Redesigning a minibinder for a phosphopantetheine-binding protein

The target is a phosphopantetheine-binding protein from Actinomycetes.

Target sequence: MDPRMAELLTPYLKFLNGRELAPDDSLRERGLDSMQSINVLFEIEDVFGVSLPDEDITDATFATGATLWTAVQAQLEREGVSS

Starting binder sequence: PNLSRRERRRRRRVARRIRRASDIVDYADAQGLGAGDPYFVALRIILQQFAASDPDVYAAVMAERAAQ

Computed backbone of the complex, before any changes:
Amino acid sequence: MDPRMAELLTPYLKFLNGRELAPDDSLRERGLDSMQSINVLFEIEDVFGVSLPDEDITDATFATGATLWTAVQAQLEREGVSS
Amino acid sequence: PNLSRRERRRRRRVARRIRRASDIVDYADAQGLGAGDPYFVALRIILQQFAASDPDVYAAVMAERAAQ
């Protein structure tokens, strides 16, 4: 998982207890609700320069940092992001 | 015509987010998702917040979408 993803998610998570976010930690159990997930989506799209497919806006995508990063990576590849 | 660079950037970010939220809502409507979907509820609340905070940006985006 890209360290920018972990940094972006951490302010929304209430229950890391000084640990780093592991890729398979449940985001919901760490305090990410649906409103915060949409705010995370906005920040991801700003930081990485992509737009996730509408069908990806689901609990499955936001389940863990790994599932979310996988969706972002797939979209980066699909859009062919360059500077 | 003399909006600051910071204000123009903020308005573009707001416009982008309004468009993004509206696209997802349209997708959810097409899938038959209703008020029980927590992301659908969250997106509608966020759009209401933008309509209140940035009514001119909100109106411009909605007019753009209606013209497609």
């Amino acid at each position: 998982m890209d360290p920018r993803m972990a940094e972006l998610l951490t302010p929304y998570l209430k229950f890391l207890n000084g640990r780093e976010l592991a890729p398979d930690d449940s985001l919901r159990e760490r305090g990410l609700d649906s409103m915060q997930s949409i705010n995370v989506l906005f920040e991801i799209e700003d930081v990485f320069g992509v737009s996730l497919p509408d069908e990806d806006i689901t609990d499955a995508t936001f389940a863990t940092g790994a599932t979310l990063w996988t969706a972002v990576q797939a979209q980066l590849e699909r859009e062919g992001v360059s500077s | 015509p003399n909006l600051s660079r910071r204000e123009r950037r903020r308005r573009r970010r707001v416009a982008r987010r309004i468009r993004r939220a509206s696209d997802i809502v349209d997708y959810a409507d097409a899938q038959g998702l209703g008020a029980g979907d927590p992301y659908f509820v969250a997106l509608r609340i966020i759009l209401q917040q933008f309509a209140a905070s940035d009514p001119d940006v909100y109106a411009a985006v909605m007019a753009e979408r209606a013209a497609q």

All structures and binding effects here are computed rather than measured, so experiments could tell a different story.

Problem: What happens when the binder takes R17M/R20W/L43V, spread over its first and second helices?

Solution: The candidate ranks far lower than the starting design, which remains the baseline. Originally, binder Arg17 and Arg20 lie against target Phe42 and form salt bridges with nearby acidic residues, while binder Leu43 meets target Ile38. Removing those positive charges plausibly hurts, but the candidate cannot be placed reliably on the target, so its new contacts are unknown.

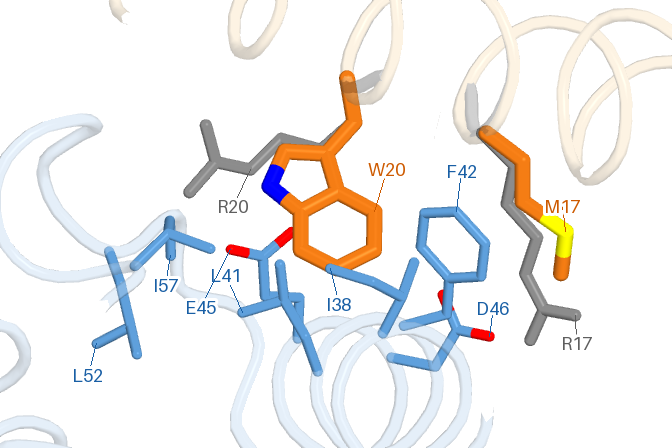
R20W/R17M overlaid on the earlier pose, with old side chains gray, new ones orange, and target residues including Phe42, Glu45 and Asp46 blue. Dashes in these pictures mark polar contacts in a single prediction; some don't hold up in repeat predictions, and the text doesn't count them.

Problem: How does R17M/P38N/Y39Q fare?

Solution: It is a much poorer predicted binder. Binder Met17 still touches target Phe42 but cannot form a salt bridge to Asp46. In the second helix, Asn38 only grazes the target, and Gln39 keeps a hydrogen bond to target Asp59 while giving up the tyrosine's packing against Ser34 and Ile38. Binder Ile46 also loses target Phe42. The missing ring may matter, though no mutation is isolated.

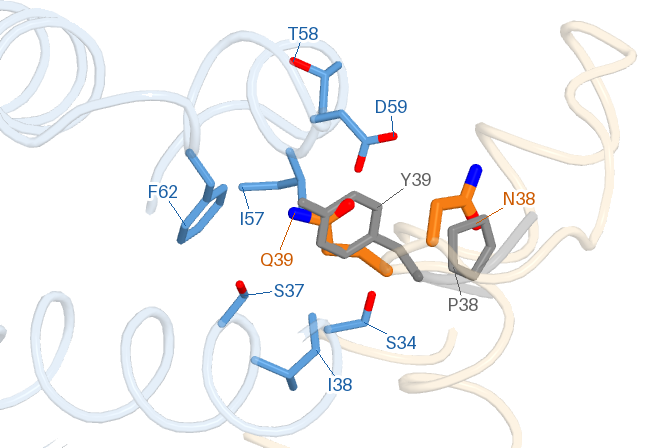
Y39Q/P38N with target residues including Ser34, Ile38, Thr58 and Asp59.

Problem: What does A42L do in the second helix?

Solution: This candidate ranks lower. Binder Ala42 sits against target Ser34 and Met35, and leucine keeps both while also reaching Ile38. The added contact does not explain the decline, but the larger side chain may fit awkwardly where the proteins come close.

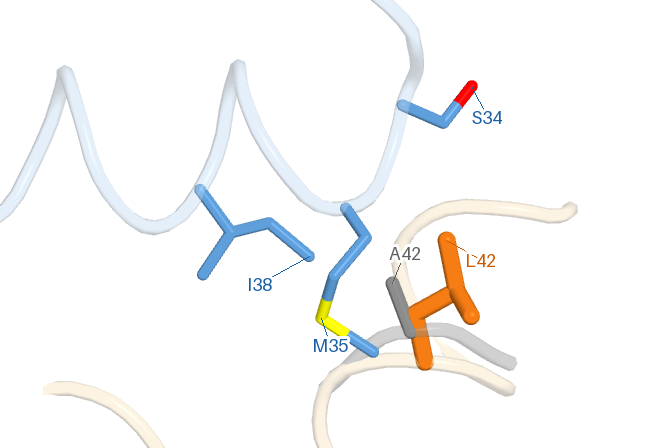
A42L beside target Ser34, Met35 and Ile38.

Problem: Does I24L, in the first helix, make a difference?

Solution: It gives a better predicted binder and becomes the baseline. Binder Ile24 rests on target Ile57, whereas Leu24 reaches Asp54 as well. These hydrophobic side chains are the same size but branch at different points, so the gain probably comes from shape.

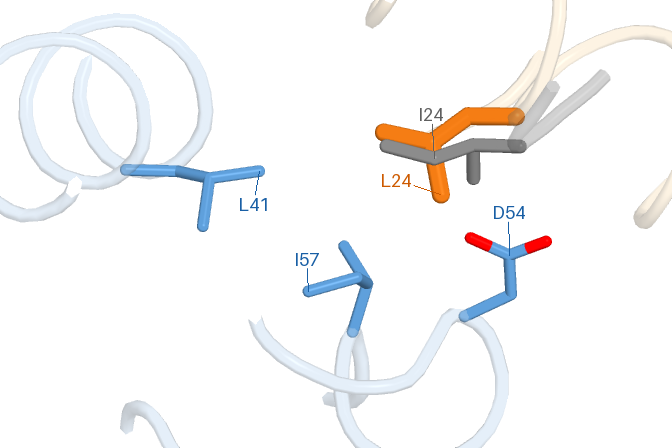
I24L with target Leu41, Asp54 and Ile57.

Problem: Where does R20M/L43A/F50D stand against this baseline?

Solution: It ranks far lower. Binder Met20 nestles against target Leu41 and Phe42, but lacks the arginine's salt bridges to Glu45 and Asp54 and its hydrogen bond to the Leu52 backbone. In the second helix, Ala43 no longer reaches target Ile38, and Asp50 loses a faint touch on target Phe42. Binder Arg13 replaces Arg17 as a partner of target Asp46. Both polar and packing losses could contribute.

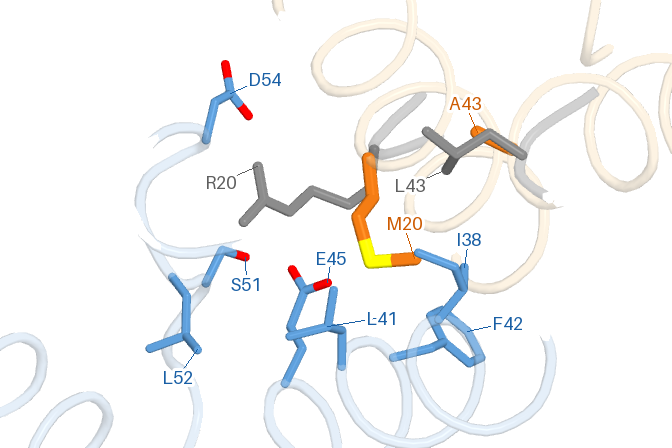
R20M/L43A among target residues including Ile38, Phe42, Glu45 and Asp54.

Problem: What is the effect of R17S alone?

Solution: The result is a much poorer predicted binder. In this baseline, binder Arg17 lies on target Phe42 and pairs with Glu43 and Asp46. Serine holds no lasting contact, and the binder docks differently. It is probably too short to reach this patch, although the mutation cannot separate lost packing from lost charge.

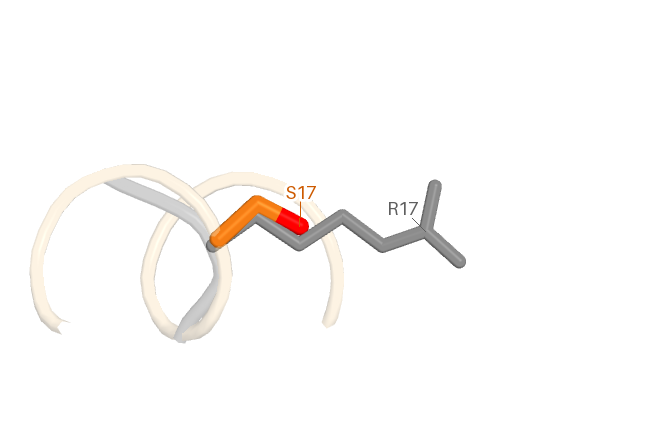
R17S, with the old binder superimposed on the new pose and no target residue near enough to draw.

Problem: How does the first helix respond to R6E/L24I?

Solution: The candidate ranks lower, so Leu24 stays. Binder position 6 has no stable target contact with either charge, while Ile24 keeps target Ile57 and loses Asp54. This agrees with the earlier preference for leucine, though R6E may contribute too.

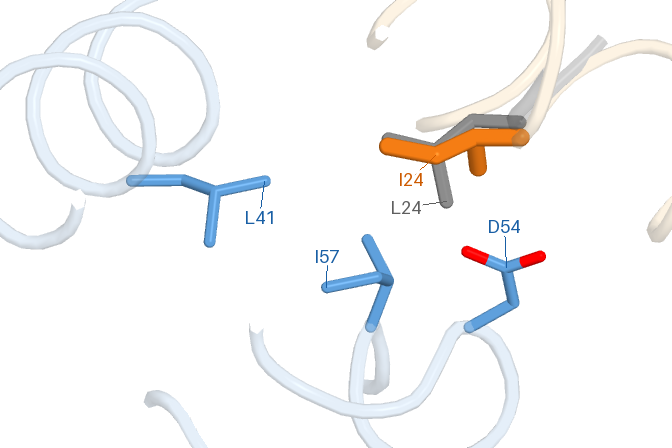
L24I with target Leu41, Asp54 and Ile57.

Problem: What comes of R20L/P38T?

Solution: It is a poorer predicted binder. Binder Leu20 touches target Leu41 and Phe42 but gives up the arginine's salt bridges and backbone hydrogen bond. Binder Thr38 gains a hydrogen bond to target Ser34, while binder Tyr39 slips off target Ile38. The losses seem to outweigh the new bond.

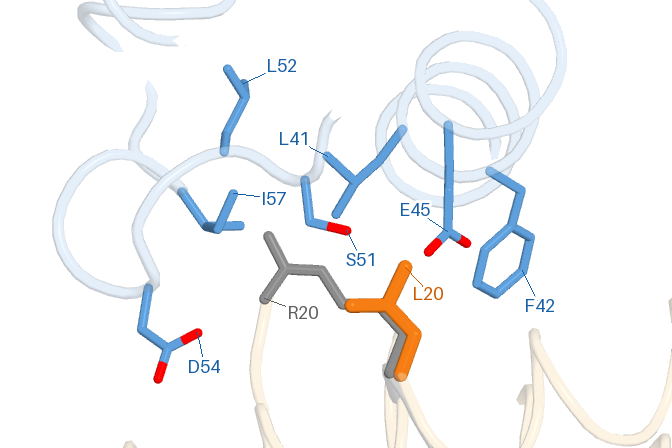
R20L near target residues including Leu41, Phe42, Glu45 and Asp54.

Problem: How does A28F/P38S compare with the baseline?

Solution: It ranks higher, and both mutations are carried forward. In the binder's first helix, Ala28 has no consistent partner, but the larger Phe28 reaches target Ile57, which binder Tyr39 now touches too. Binder Ser38 forms a hydrogen bond with target Ser34, which proline only brushes. Covering a hydrophobic side chain and pairing a polar one could each help, and their shares are unknown.

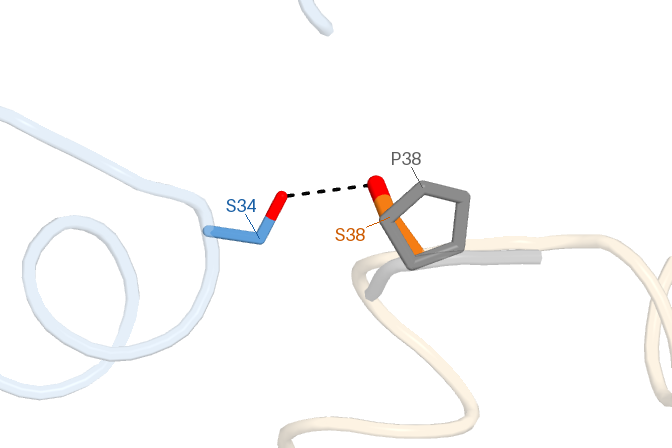
P38S next to target Ser34.

Problem: What about R20L/L43F?

Solution: This pair ranks far lower. Binder Leu20 retains only its contact with target Phe42. Binder Phe43 adds target Ile57 to the existing contact with Ile38, but binder Tyr39 loses its hold on that same Ile38. Every candidate replacing Arg20 has fallen behind, which suggests its polar bonds matter, although it is never mutated alone.

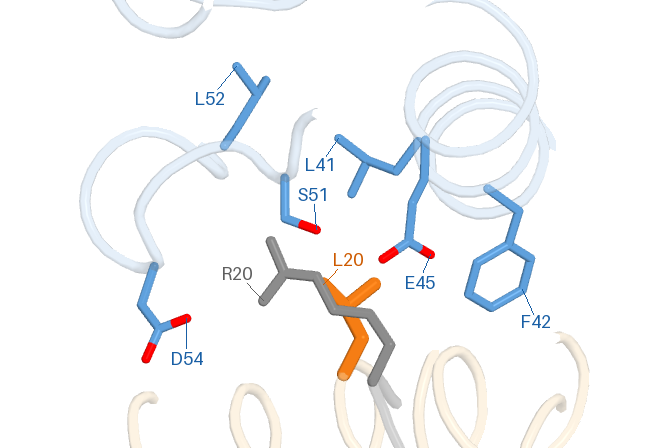
R20L with target residues including Phe42, Glu45, Leu52 and Asp54.

Problem: What follows from A21M/I45M, which puts methionine in the first and second helices?

Solution: A poorer predicted binder results. Binder Ala21 barely reaches target Phe42, while Met21 presses against both Phe42 and Ile38. Binder Met45 keeps the isoleucine's contact with target Met35. However, binder Tyr39 loses target Ile38 and binder Ile46 loses target Phe42, so Met21 may be displacing neighbors from a surface they already cover.

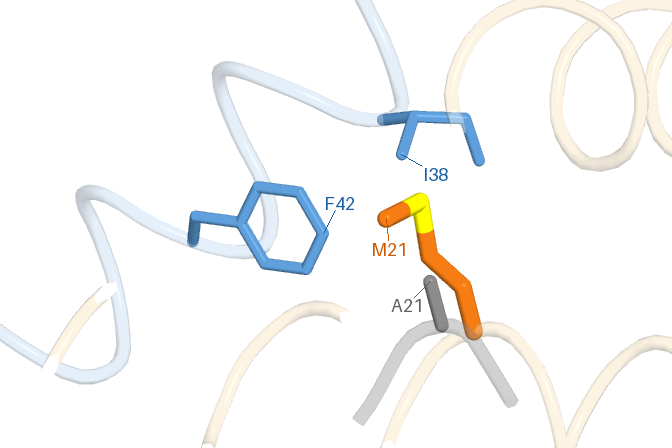
A21M beside target Ile38 and Phe42.

Problem: Where does R17N/Y39F/A60R land?

Solution: It ranks about the same, and the baseline is kept. Binder Asn17 stays on target Phe42 without the salt bridges, and binder Arg16 now leans on target Asp46. Binder Phe39, lacking the tyrosine hydroxyl, loses hydrogen bonds to target Asp59 and the Thr58 backbone but adds packing against Ser37 and Phe62. Arg60, in the binder's third helix, finds no regular partner. Gains and losses may cancel, or all may be small.

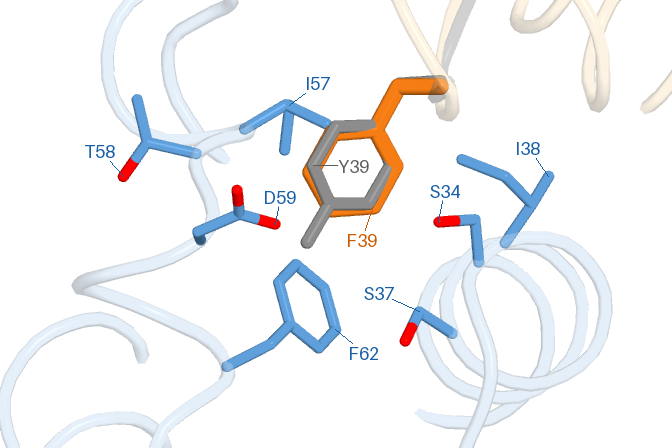
Y39F among target residues including Ser37, Thr58, Asp59 and Phe62.

Problem: Does D29E/A35E, in the first helix and the following loop, change the ranking?

Solution: The ranking is essentially unchanged, and neither mutation is adopted. Neither position engages the target consistently, before or after. Binder Tyr39 loses target Ile38 here too, so that loss alone seems insufficient to explain the earlier declines.

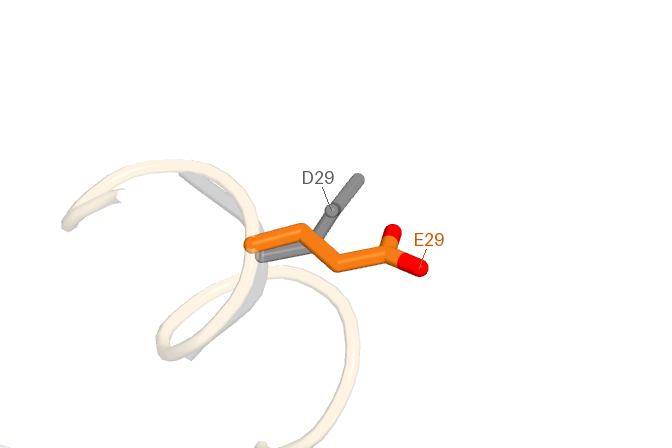
D29E, with no target residue close enough to show.

Problem: How does P1S/Y39F/I45E perform?

Solution: It is a better predicted binder, and all three mutations enter the baseline. Binder Phe39 again gives up the tyrosine's hydrogen bonds, keeps its packing and adds target Ser37. Binder Glu45 lies against target Met35 as isoleucine does, presumably through its carbon stem, and the binder's first residue remains uninvolved. Since Y39F also appears in a candidate that only ties, the contacts do not settle which mutation brings the gain.

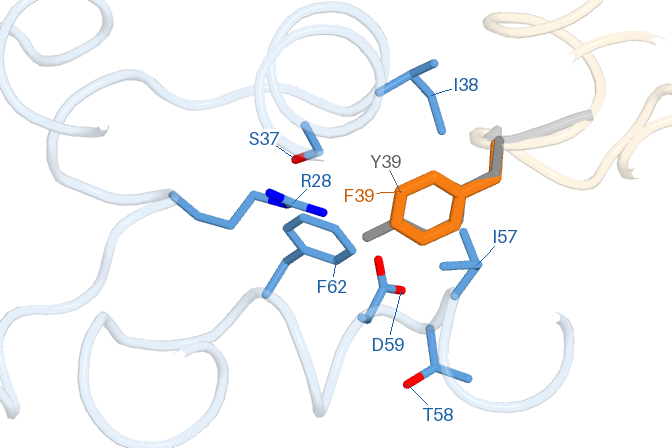
Y39F with target residues including Ser37, Ile38, Ile57, Thr58 and Asp59.

Problem: What does R17N/A35P/Q48R do to this baseline?

Solution: The candidate ranks far lower. The binder sits differently on the target, and its Asn17 holds neither of the arginine's target partners, Phe42 and Asp46. Previously uninvolved positions now make contact: Pro35 in the binder's loop meets target Ile57, Thr58 and Asp59, while Arg48 in its second helix touches target Phe42 and forms a salt bridge to target Glu45. These contacts appear to belong to a less favorable arrangement.

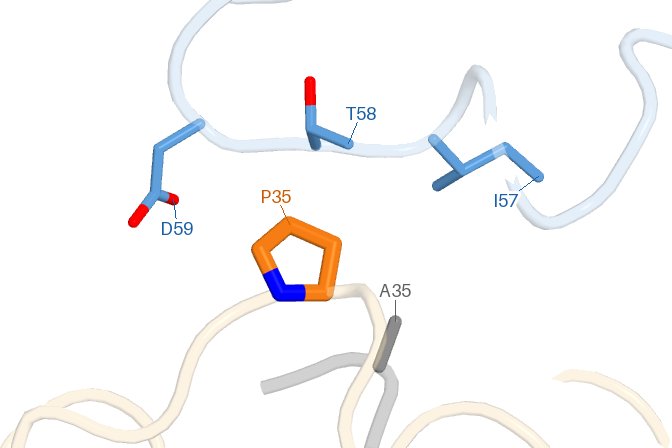
A35P with target Ile57, Thr58 and Asp59, the old binder superimposed on the new pose.

Problem: What happens with R17N by itself?

Solution: It ranks about level with the baseline, which keeps Arg17. Binder Asn17 loses the salt bridge to target Asp46 but stays on Phe42. Binder Arg16 gains packing against target Asp46, and binder Phe50 against target Phe42. The bridge therefore looks dispensable when this patch stays covered, which may be what serine fails to achieve in an earlier baseline.

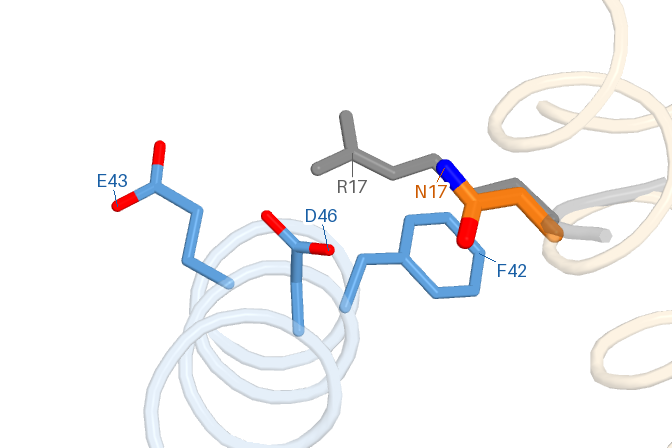
R17N beside target Phe42, Glu43 and Asp46.

Problem: How does Q48R behave on its own?

Solution: It is a comparable predicted binder and is not retained. Neither glutamine nor arginine here holds a stable target contact, so the salt bridge in the triple mutant seems to depend on that candidate's altered pose.

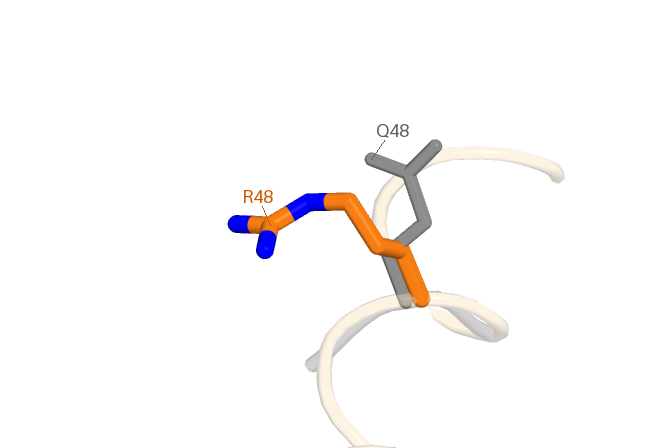
Q48R, with no target residue within drawing distance.

Problem: What does A35P do as a single mutation?

Solution: It ranks about the same, leaving the baseline in place. This binder loop position stays out of the interface as either alanine or proline. Each part of R17N/A35P/Q48R is thus tolerated alone, and the large drop appears to arise from combining them, for reasons the contacts do not reveal.

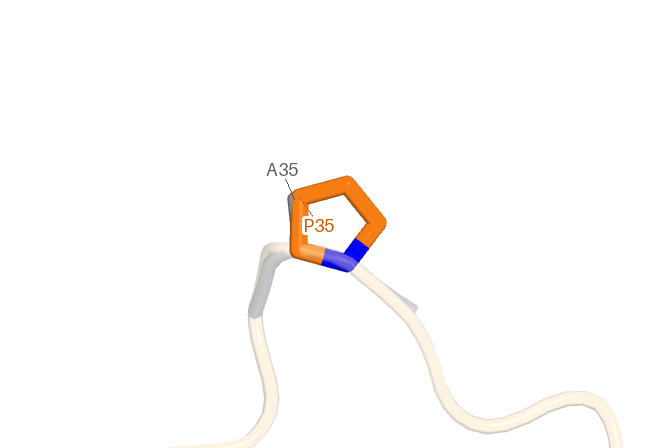
A35P, with no target residue near enough to appear.

The best design overall carries P1S/I24L/A28F/P38S/Y39F/I45E. It ranks far higher than the starting design, and its interface is predicted with confidence.

Final binder sequence: SNLSRRERRRRRRVARRIRRASDLVDYFDAQGLGAGDSFFVALREILQQFAASDPDVYAAVMAERAAQ

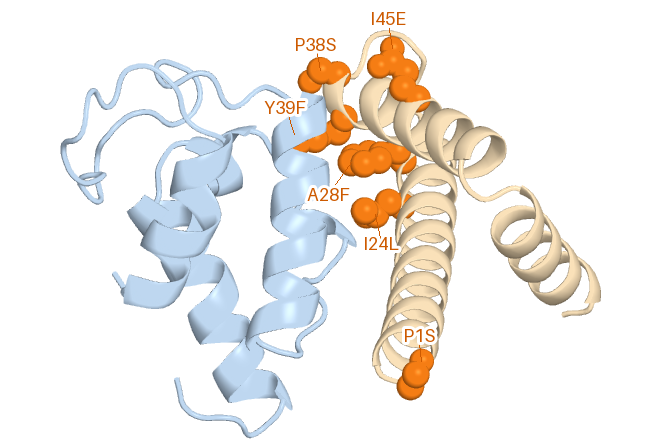
The whole final complex, with the target pale blue, the binder pale orange and side chains that differ from the start as orange spheres.

The predictions favor a binder that covers the target's hydrophobic Met35, Ile38, Phe42 and Ile57 while offering positive charge to the acidic residues alongside. On the binder's first helix, Arg20 appears central, combining packing on target Phe42 with salt bridges to Glu45 and Asp54 and a hydrogen bond to the Leu52 backbone. Binder Arg16 pairs with target Asp46, and position 17 suits a side chain that stays on target Phe42, whether arginine or asparagine. Leucine is preferred to isoleucine at binder position 24 and joins Phe28 over target Ile57, while binder Tyr27 rests on target Asp54 and Glu55.

On the binder's second helix, the favored pattern is a small hydrogen-bonding residue at 38, an aromatic ring at 39, alanine at 42, and hydrophobic Leu43 and Ile46 against target Ile38. Binder position 45 accepts glutamate beside target Met35. Several of these preferences rest on grouped mutations or on contacts alone.

The predictions argue against trading binder Arg20 for a hydrophobic residue, shortening position 17 to serine, or adding bulk at 42 and possibly 21. Extra contacts do not always improve predicted binding, and mutations that are tolerated separately still need checking together.